Engineer: How does an antibody grip a surface where greasy side chains sit among acidic ones that prefer water? That is the problem at this site on the DUF5348 domain-containing protein from Turicibacter.

The target sequence is: MATHNMYVQIIFDEKTKKFNCYADLGEVLTTLNDGDVFTISQQDTTNVLGTIKYSEDCKPYGYYFVSNDGQLTIELNDGMYGFIERQREDEND

The starting Fv, numbered sequentially along each chain, is: VH: QVQLVQSGAEVKKPGASVKVSCKASGYTFKKYLINWVRQAPGQGLEWMGWISALFDTTDYAQKVQGRVTMTADTSTSTAYMDLRSLRSDDTAVYYCARLATRTEHGVTDVWGQGTTVTVSS VL: DIVMTQTPLSLSVTPGQPASISCKSSQSLPIRFYRKPFYWYLQKPGQPPQLLIYEVSNRFSGVPDRFSGSGSGTDFTLKISRVEAEDVGIYYCMQSEKLRLTFGQGTKVEIK

Backbone model:
Amino acid sequence: MATHNMYVQIIFDEKTKKFNCYADLGEVLTTLNDGDVFTISQQDTTNVLGTIKYSEDCKPYGYYFVSNDGQLTIELNDGMYGFIERQREDEND
Amino acid sequence: QVQLVQSGAEVKKPGASVKVSCKASGYTFKKYLINWVRQAPGQGLEWMGWISALFDTTDYAQKVQGRVTMTADTSTSTAYMDLRSLRSDDTAVYYCARLATRTEHGVTDVWGQGTTVTVSS
Amino acid sequence: DIVMTQTPLSLSVTPGQPASISCKSSQSLPIRFYRKPFYWYLQKPGQPPQLLIYEVSNRFSGVPDRFSGSGSGTDFTLKISRVEAEDVGIYYCMQSEKLRLTFGQGTKVEIK
């Protein structure tokens, strides 16, 4: 099964208390969970690979990103961009 | 193949409501947003909003905020746009669309055939 | 919301001659290798709009190579190298940098 990185915008869903991932022009993909691999985009010029983490004490929504080398920690907020890995979809999608 | 088929033309009086349907086939309905776009006679395209059936989330253009509700029924793969408190300047052709979406097999862009809504006294 | 402004709004062209349509956005549309949030649509008489150019410069399936798109920042251009009768219609630019999508006003292209 081939995988590829999908560029997404994350938007917090108040009903589920999770971030939803949206591709350009509205391919809807998945939610982010604690432990998910994520590549965060900073100022559209730098992409950093790391992991999504959850803590009740993290504001505003409880989710944050930690880079693989531990040098970058970012509290997640609406409208942030990044990449998620996706499995290849069939041609009808 | 991907197809969007809309309900038929409507004639309404000011103050009434209209509900336009958009039935999707040929793809996994809840994986993609449905956008609604309208076009008044002789005018350009005006984005009205989108709906995600996967997340049950919407966003609406400011001009119609408060008067529009977009819903989706995943069991029938059908999106709906309900516009209330109709005015004569709501006379338009209403389109649903799965806009230019990239897949590993290329780009898909599909529009419904349009639904003419006429609001007149 | 991002305002998209097209010029000219109307264009009358002798068959076989070139045409050019400009679209300017009220905010910069960042053009990234992996995301290029700018599109051209053509609406032929009596039809729904159809995708013409995606991601600034890529022709949609079935679009002849006489159509080309270019641009960056706030300035985008659609060119038709030799206008044919089948190219008649209204051309719209569209941005997707924000999910609240916006279209240009349209450029009507007619054969002279």

Analyst: The heavy chain meets the target strand around Val28, the light chain reaches target Tyr7, and both touch target Leu25, next to acidic Asp24. All structures and binding outcomes here are model predictions, so experiments might show something different.

Engineer: What happens to affinity when heavy Y32D+L54R is introduced?

Analyst: Predicted affinity falls. Heavy Tyr32 originally rests against target Glu27 and Asp93, and heavy Leu54 against target Val28. The variant has no reliable pose. An acid among acids and a charge against valine could both hurt, but their effects cannot be separated.

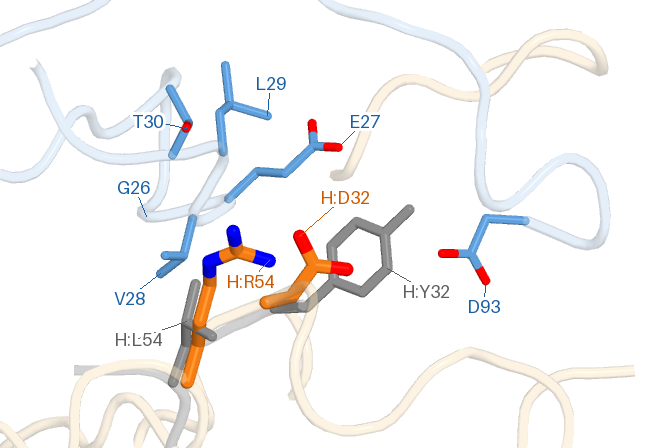
Heavy Y32D+L54R near target Glu27, Val28 and Asp93, with old side chains gray, new ones orange and target residues blue. Each close-up shows one of several predicted models, with close polar atoms joined by dashes; only those that persist from model to model count as bonds in the text.

Engineer: If heavy Y32R were made, would binding suffer?

Analyst: No, it is predicted to improve. Arginine keeps tyrosine's contacts, adding a salt bridge to target Asp93 and a hydrogen bond to the target Glu27 backbone. Charge pairing may outweigh the loss of two backbone hydrogen bonds nearby. This becomes the best design so far.

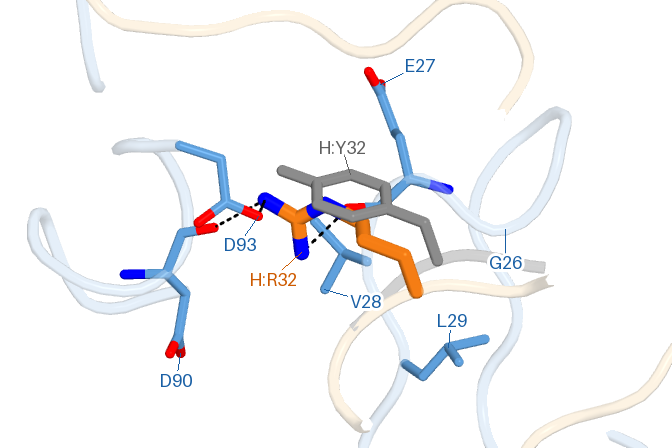
Heavy Y32R with target Glu27 and Asp93.

Engineer: Does adding heavy Y27K reduce binding?

Analyst: Yes, it reduces predicted binding. The tyrosine only grazes target Asp93, whereas lysine makes a backbone hydrogen bond with it. Salt bridges appear elsewhere, while light Leu99 loses target Tyr22. These contacts do not readily explain the decline.

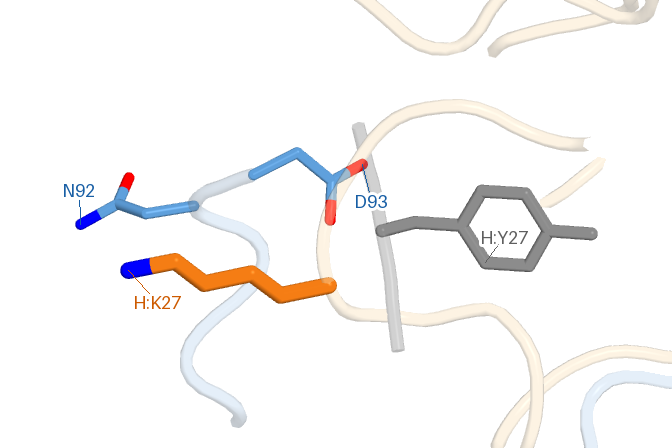
Heavy Y27K near target Asn92 and Asp93, with the old binder laid onto the new pose.

Engineer: Does the heavy L33V variant hold on more tightly?

Analyst: Seemingly not; its modelled grip loosens. Heavy Leu33 lies against target Gly26 and Leu29, and the variant cannot be placed with confidence. Valine is also hydrophobic, but its shorter, differently branched side chain may fill that space poorly.

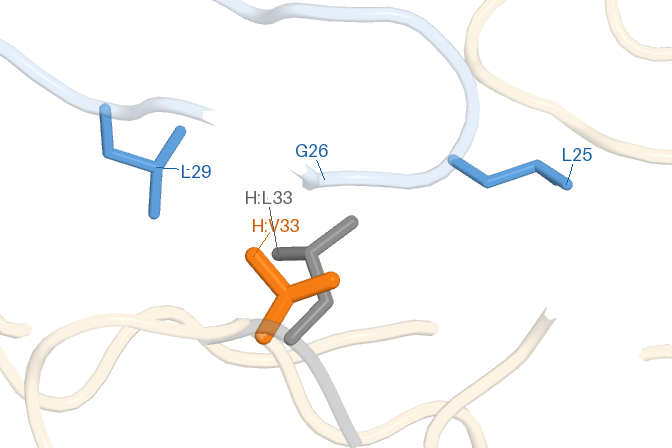
Heavy L33V with target Leu25, Gly26 and Leu29.

Engineer: What happens to affinity with heavy F55Y?

Analyst: Computed affinity falls sharply. Heavy Phe55 nestles against target Asn20, Tyr22, Leu29 and Thr30, and no dependable pose emerges with tyrosine. Only a hydroxyl is added, which suggests that this patch is particular about shape or polarity.

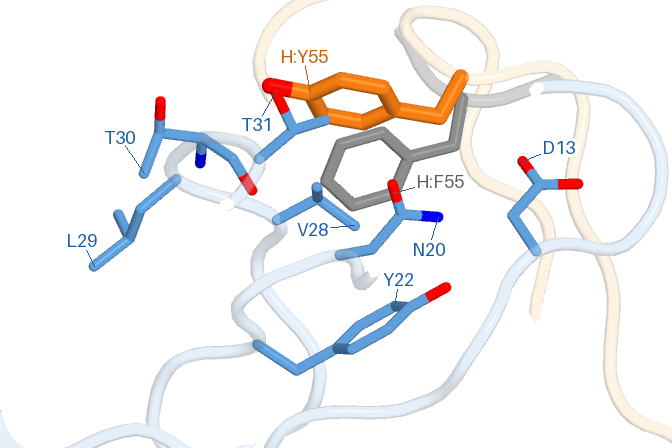
Heavy F55Y with target Asn20, Tyr22, Leu29 and Thr30.

Engineer: Would binding suffer with heavy L33D?

Analyst: Yes, predicted binding suffers badly. Leucine's packing against target Gly26 and Leu29 gives way to an uncertain pose. Aspartate is shorter and charged, so it may lose hydrophobic contact while also paying to shed water.

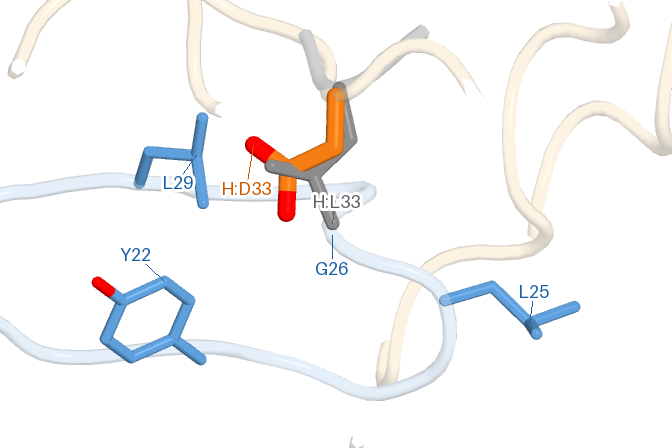
Heavy L33D laid onto the earlier design's pose, near target Tyr22, Gly26 and Leu29.

Engineer: Does heavy F55M reduce binding?

Analyst: Yes, the prediction is a large reduction. Where methionine would sit is unclear. It is nonpolar, but a flexible chain may be a poor replacement for a flat ring against target Tyr22 and its neighbours.

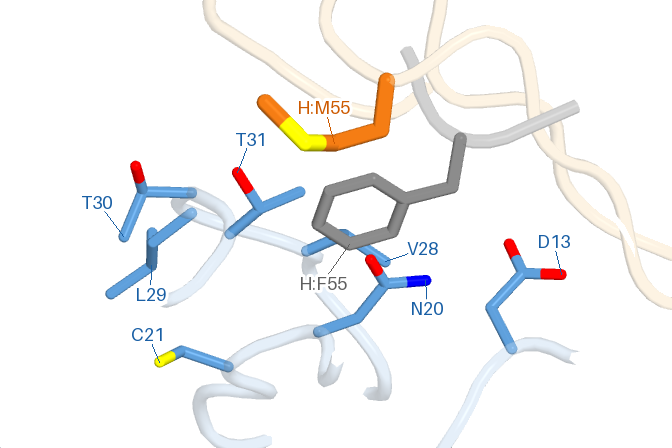
Heavy F55M with target Asn20, Leu29 and Thr30.

Engineer: Does heavy E104Y give a tighter hold?

Analyst: Seemingly not; the predicted hold weakens. Heavy Glu104, in CDR-H3, forms a salt bridge with target Arg88 in this pose, while tyrosine finds no consistent partner. Losing that charge pair is a plausible cause.

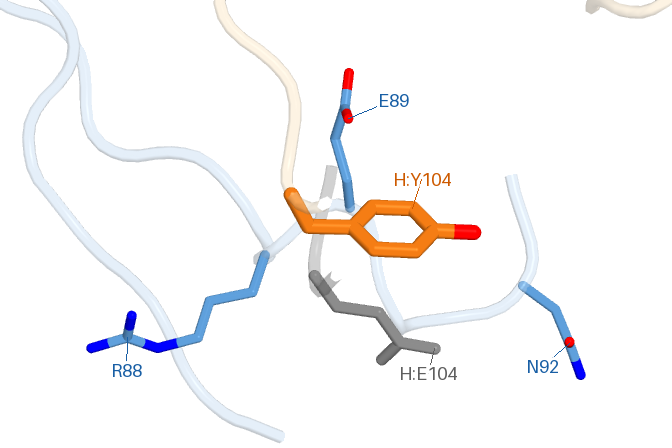
Heavy E104Y with target Arg88, Glu89 and Asn92.

Engineer: How does affinity respond to heavy L33Y?

Analyst: It is expected to drop steeply. No trustworthy pose replaces leucine's fit against target Gly26 and Leu29. The ring may be too bulky so close to the target backbone. Together with valine and aspartate, this suggests a need for leucine's particular size and shape.

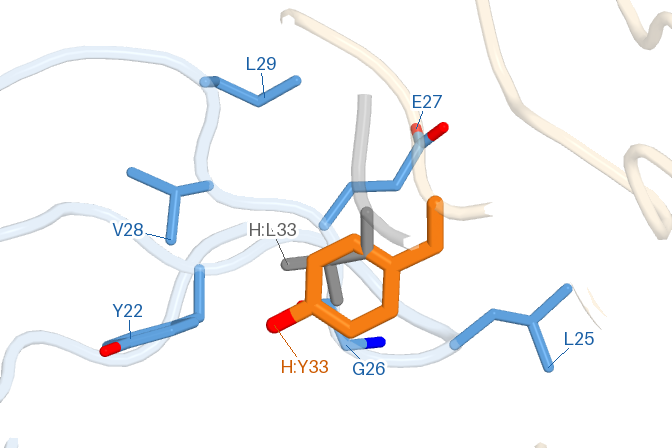
Heavy L33Y with target Tyr22, Gly26, Val28 and Leu29.

Engineer: If heavy F55W were made, would binding suffer?

Analyst: Yes, severely, according to the model. Tryptophan leaves the pose unresolved, and its larger ring system may not fit where phenylalanine meets target Asn20, Tyr22, Leu29 and Thr30. Being aromatic or hydrophobic is apparently not enough here.

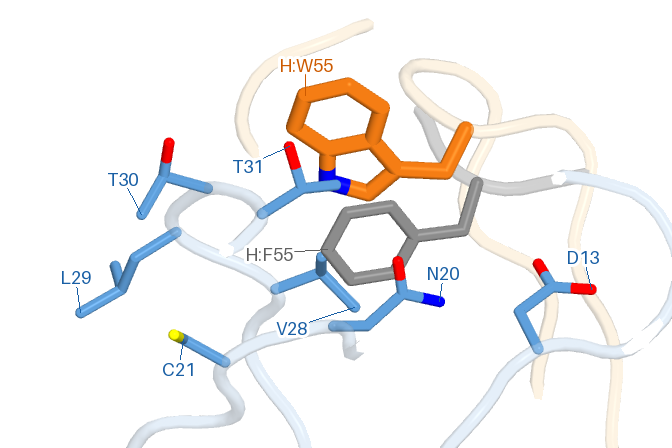
Heavy F55W with target Asn20, Leu29 and Thr30.

Engineer: Does light R32F reduce binding?

Analyst: No, it increases predicted binding. In CDR-L1, arginine's hydrogen bond to the target Asp44 backbone gives way to phenylalanine packing against target Tyr7, Gln43 and Tyr81. A ring plausibly suits those tyrosines. The pose also shifts, restoring backbone hydrogen bonds from heavy Lys31 to target Val28 and heavy Leu33 to target Gly26, so the benefit may not be wholly local. The substitution is carried forward with heavy Y32R.

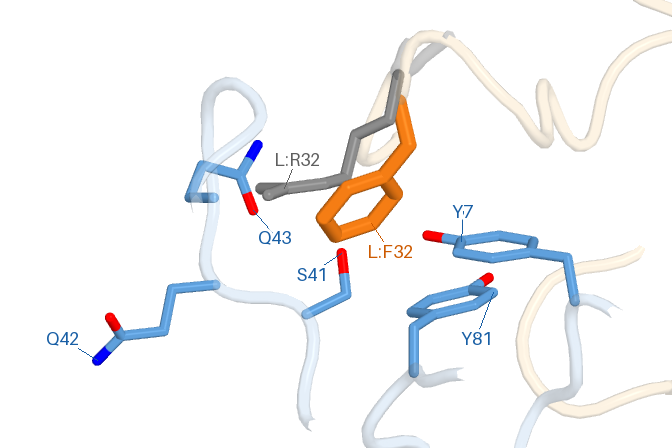
Light R32F near target Tyr7, Gln43 and Tyr81, with the old binder laid onto the new pose.

Engineer: Does the variant with heavy F55N + light F33Y hold on more tightly?

Analyst: Seemingly not; its computed grip loosens. Heavy Phe55 covers target Asn20, Tyr22, Val28 and Thr30, whereas asparagine only brushes Asn20. Light Phe33 leans on target Thr45, whereas tyrosine just skims target Asp44. Heavy Asp56 also loses its salt bridge to target Lys15. Both positions give up packing, so either could be responsible.

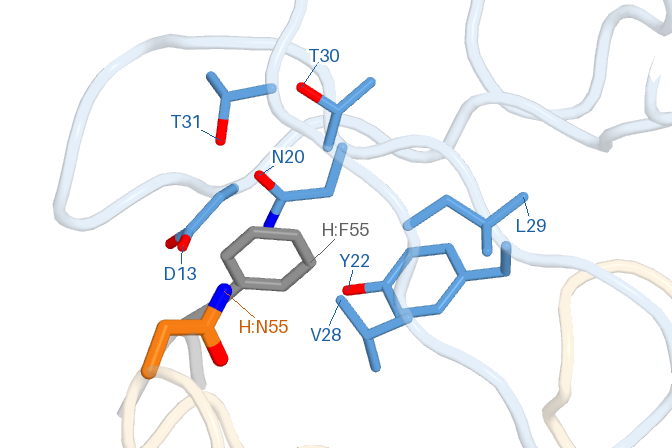
Heavy F55N with target Asn20, Tyr22, Val28 and Thr30.

Engineer: What happens to affinity with heavy K30T + light Y34P?

Analyst: Predicted affinity rises. Heavy position 30 hardly reaches target Val28 with either side chain. Light Tyr34 contacts target Tyr7 and Phe83 and hydrogen-bonds to target Asn47, while proline keeps only Tyr7. The contacts do not explain the gain. Proline might steady the loop, but neither substitution is tested alone. Both join the best design so far.

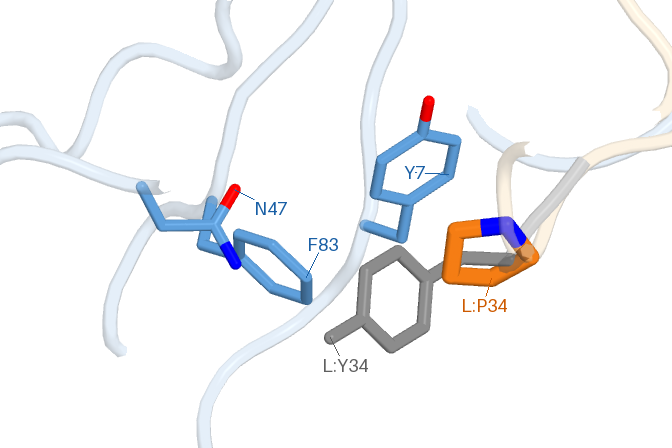
Light Y34P with target Tyr7, Asn47 and Phe83.

Engineer: Would heavy S52I make binding suffer?

Analyst: Yes, modelled binding suffers greatly. Serine in this CDR-H2 position scarcely meets target Val28, and isoleucine presses against it. However, heavy Leu33 and Leu54 lose that same valine, and heavy Phe55 loses target Tyr22. The larger side chain seems to win its contact by displacing its neighbours.

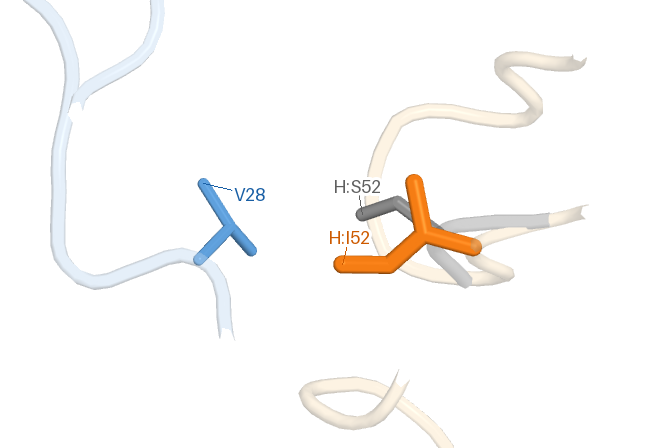
Heavy S52I with target Val28.

Engineer: Does heavy R32Y, restoring the starting residue, reduce binding?

Analyst: No, predicted binding holds about level. Tyrosine still lies against target Glu27 but lacks arginine's salt bridges to target Glu27 and Asp93, while light Pro30 gains contact with target Tyr81. Arginine's earlier advantage may therefore depend on the surrounding design. The best design so far keeps it.

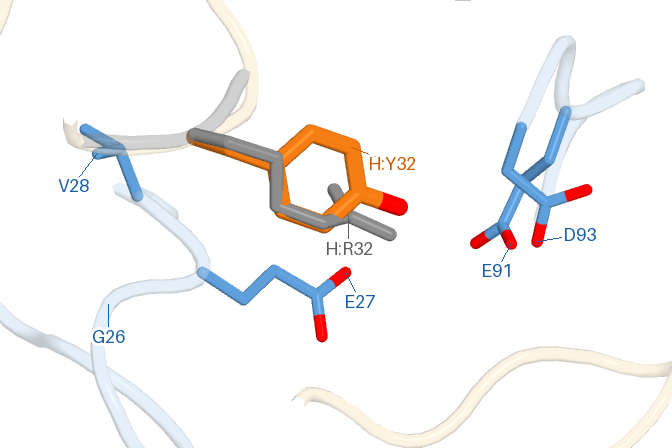
Heavy R32Y with target Glu27, Glu91 and Asp93.

Engineer: Does heavy T57I+R102K tighten the grip?

Analyst: Seemingly not; the predicted grip is far looser. Heavy Thr57 hydrogen-bonds to target Asp13, while isoleucine, lacking a hydroxyl, makes only glancing contacts. Heavy Arg102 packs and forms a salt bridge with target Asp24, while lysine retains just the backbone hydrogen bond. Heavy Lys31 also loses its backbone bond to target Val28. Either substitution, or both, could account for the loss.

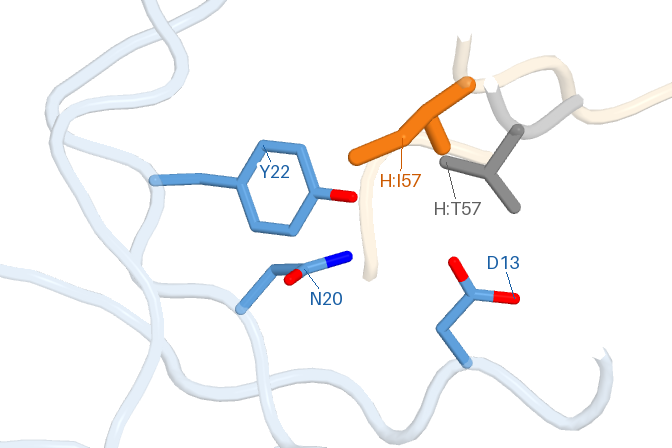
Heavy T57I with target Asp13, Asn20 and Tyr22.

Engineer: What does heavy G26Y+Y27H do to affinity?

Analyst: Computed affinity falls. Heavy Gly26 is at the fringe of target Asn92 and Asp93, and its tyrosine replacement settles against Asp93. Histidine keeps heavy Tyr27's contact with that residue. Elsewhere, heavy Phe55 loses target Tyr22, and heavy Thr101 loses target Asp24 and Glu27. The pair may reshape CDR-H1 at the expense of more central packing.

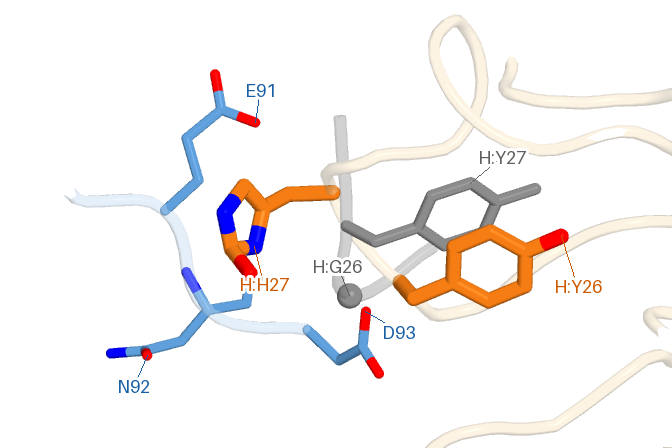
Heavy G26Y+Y27H with target Glu91, Asn92 and Asp93.

Engineer: Which design ranks highest overall?

Analyst: The one combining heavy K30T+Y32R with light R32F+Y34P. Its predicted binding is far better than the starting design's, and its interface is modelled with moderate confidence.

Its sequence is: VH: QVQLVQSGAEVKKPGASVKVSCKASGYTFTKRLINWVRQAPGQGLEWMGWISALFDTTDYAQKVQGRVTMTADTSTSTAYMDLRSLRSDDTAVYYCARLATRTEHGVTDVWGQGTTVTVSS VL: DIVMTQTPLSLSVTPGQPASISCKSSQSLPIFFPRKPFYWYLQKPGQPPQLLIYEVSNRFSGVPDRFSGSGSGTDFTLKISRVEAEDVGIYYCMQSEKLRLTFGQGTKVEIK

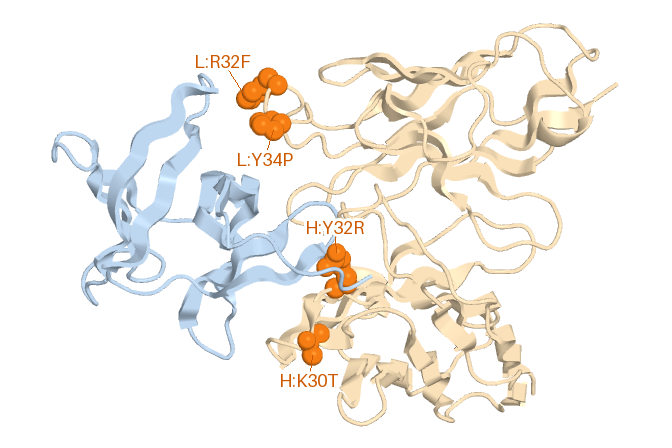
The whole final complex, with the target pale blue, the binder pale orange and side chains that differ from the start as orange spheres.

Engineer: What does this target want from a binder?

Analyst: The predictions favor closely fitted nonpolar packing around target Tyr22, Gly26 and Val28. Heavy Leu33 and Phe55 outrank every replacement tried, and small serine suits heavy 52 far better than isoleucine. Heavy Lys31 and Leu33 pair with the target backbone, while both chains surround target Leu25.

Around that core, they favor polar partners for the target's acids: heavy Thr57 for Asp13 and heavy Arg102 for Asp24, though these are only tested together. Heavy 32 accepts arginine or tyrosine in the final setting. Near target Tyr7, they favor phenylalanine over arginine at light 32, although light Phe33 supplies the aromatic packing in the final model. Light Pro34 is supported only alongside heavy Thr30.

They disfavor changing size or polarity at heavy 33 and 55, trading heavy Glu104 for tyrosine, and the substitutions tried at heavy 26 and 27. Added bulk that gains a contact while displacing neighbouring packing is also predicted to weaken binding.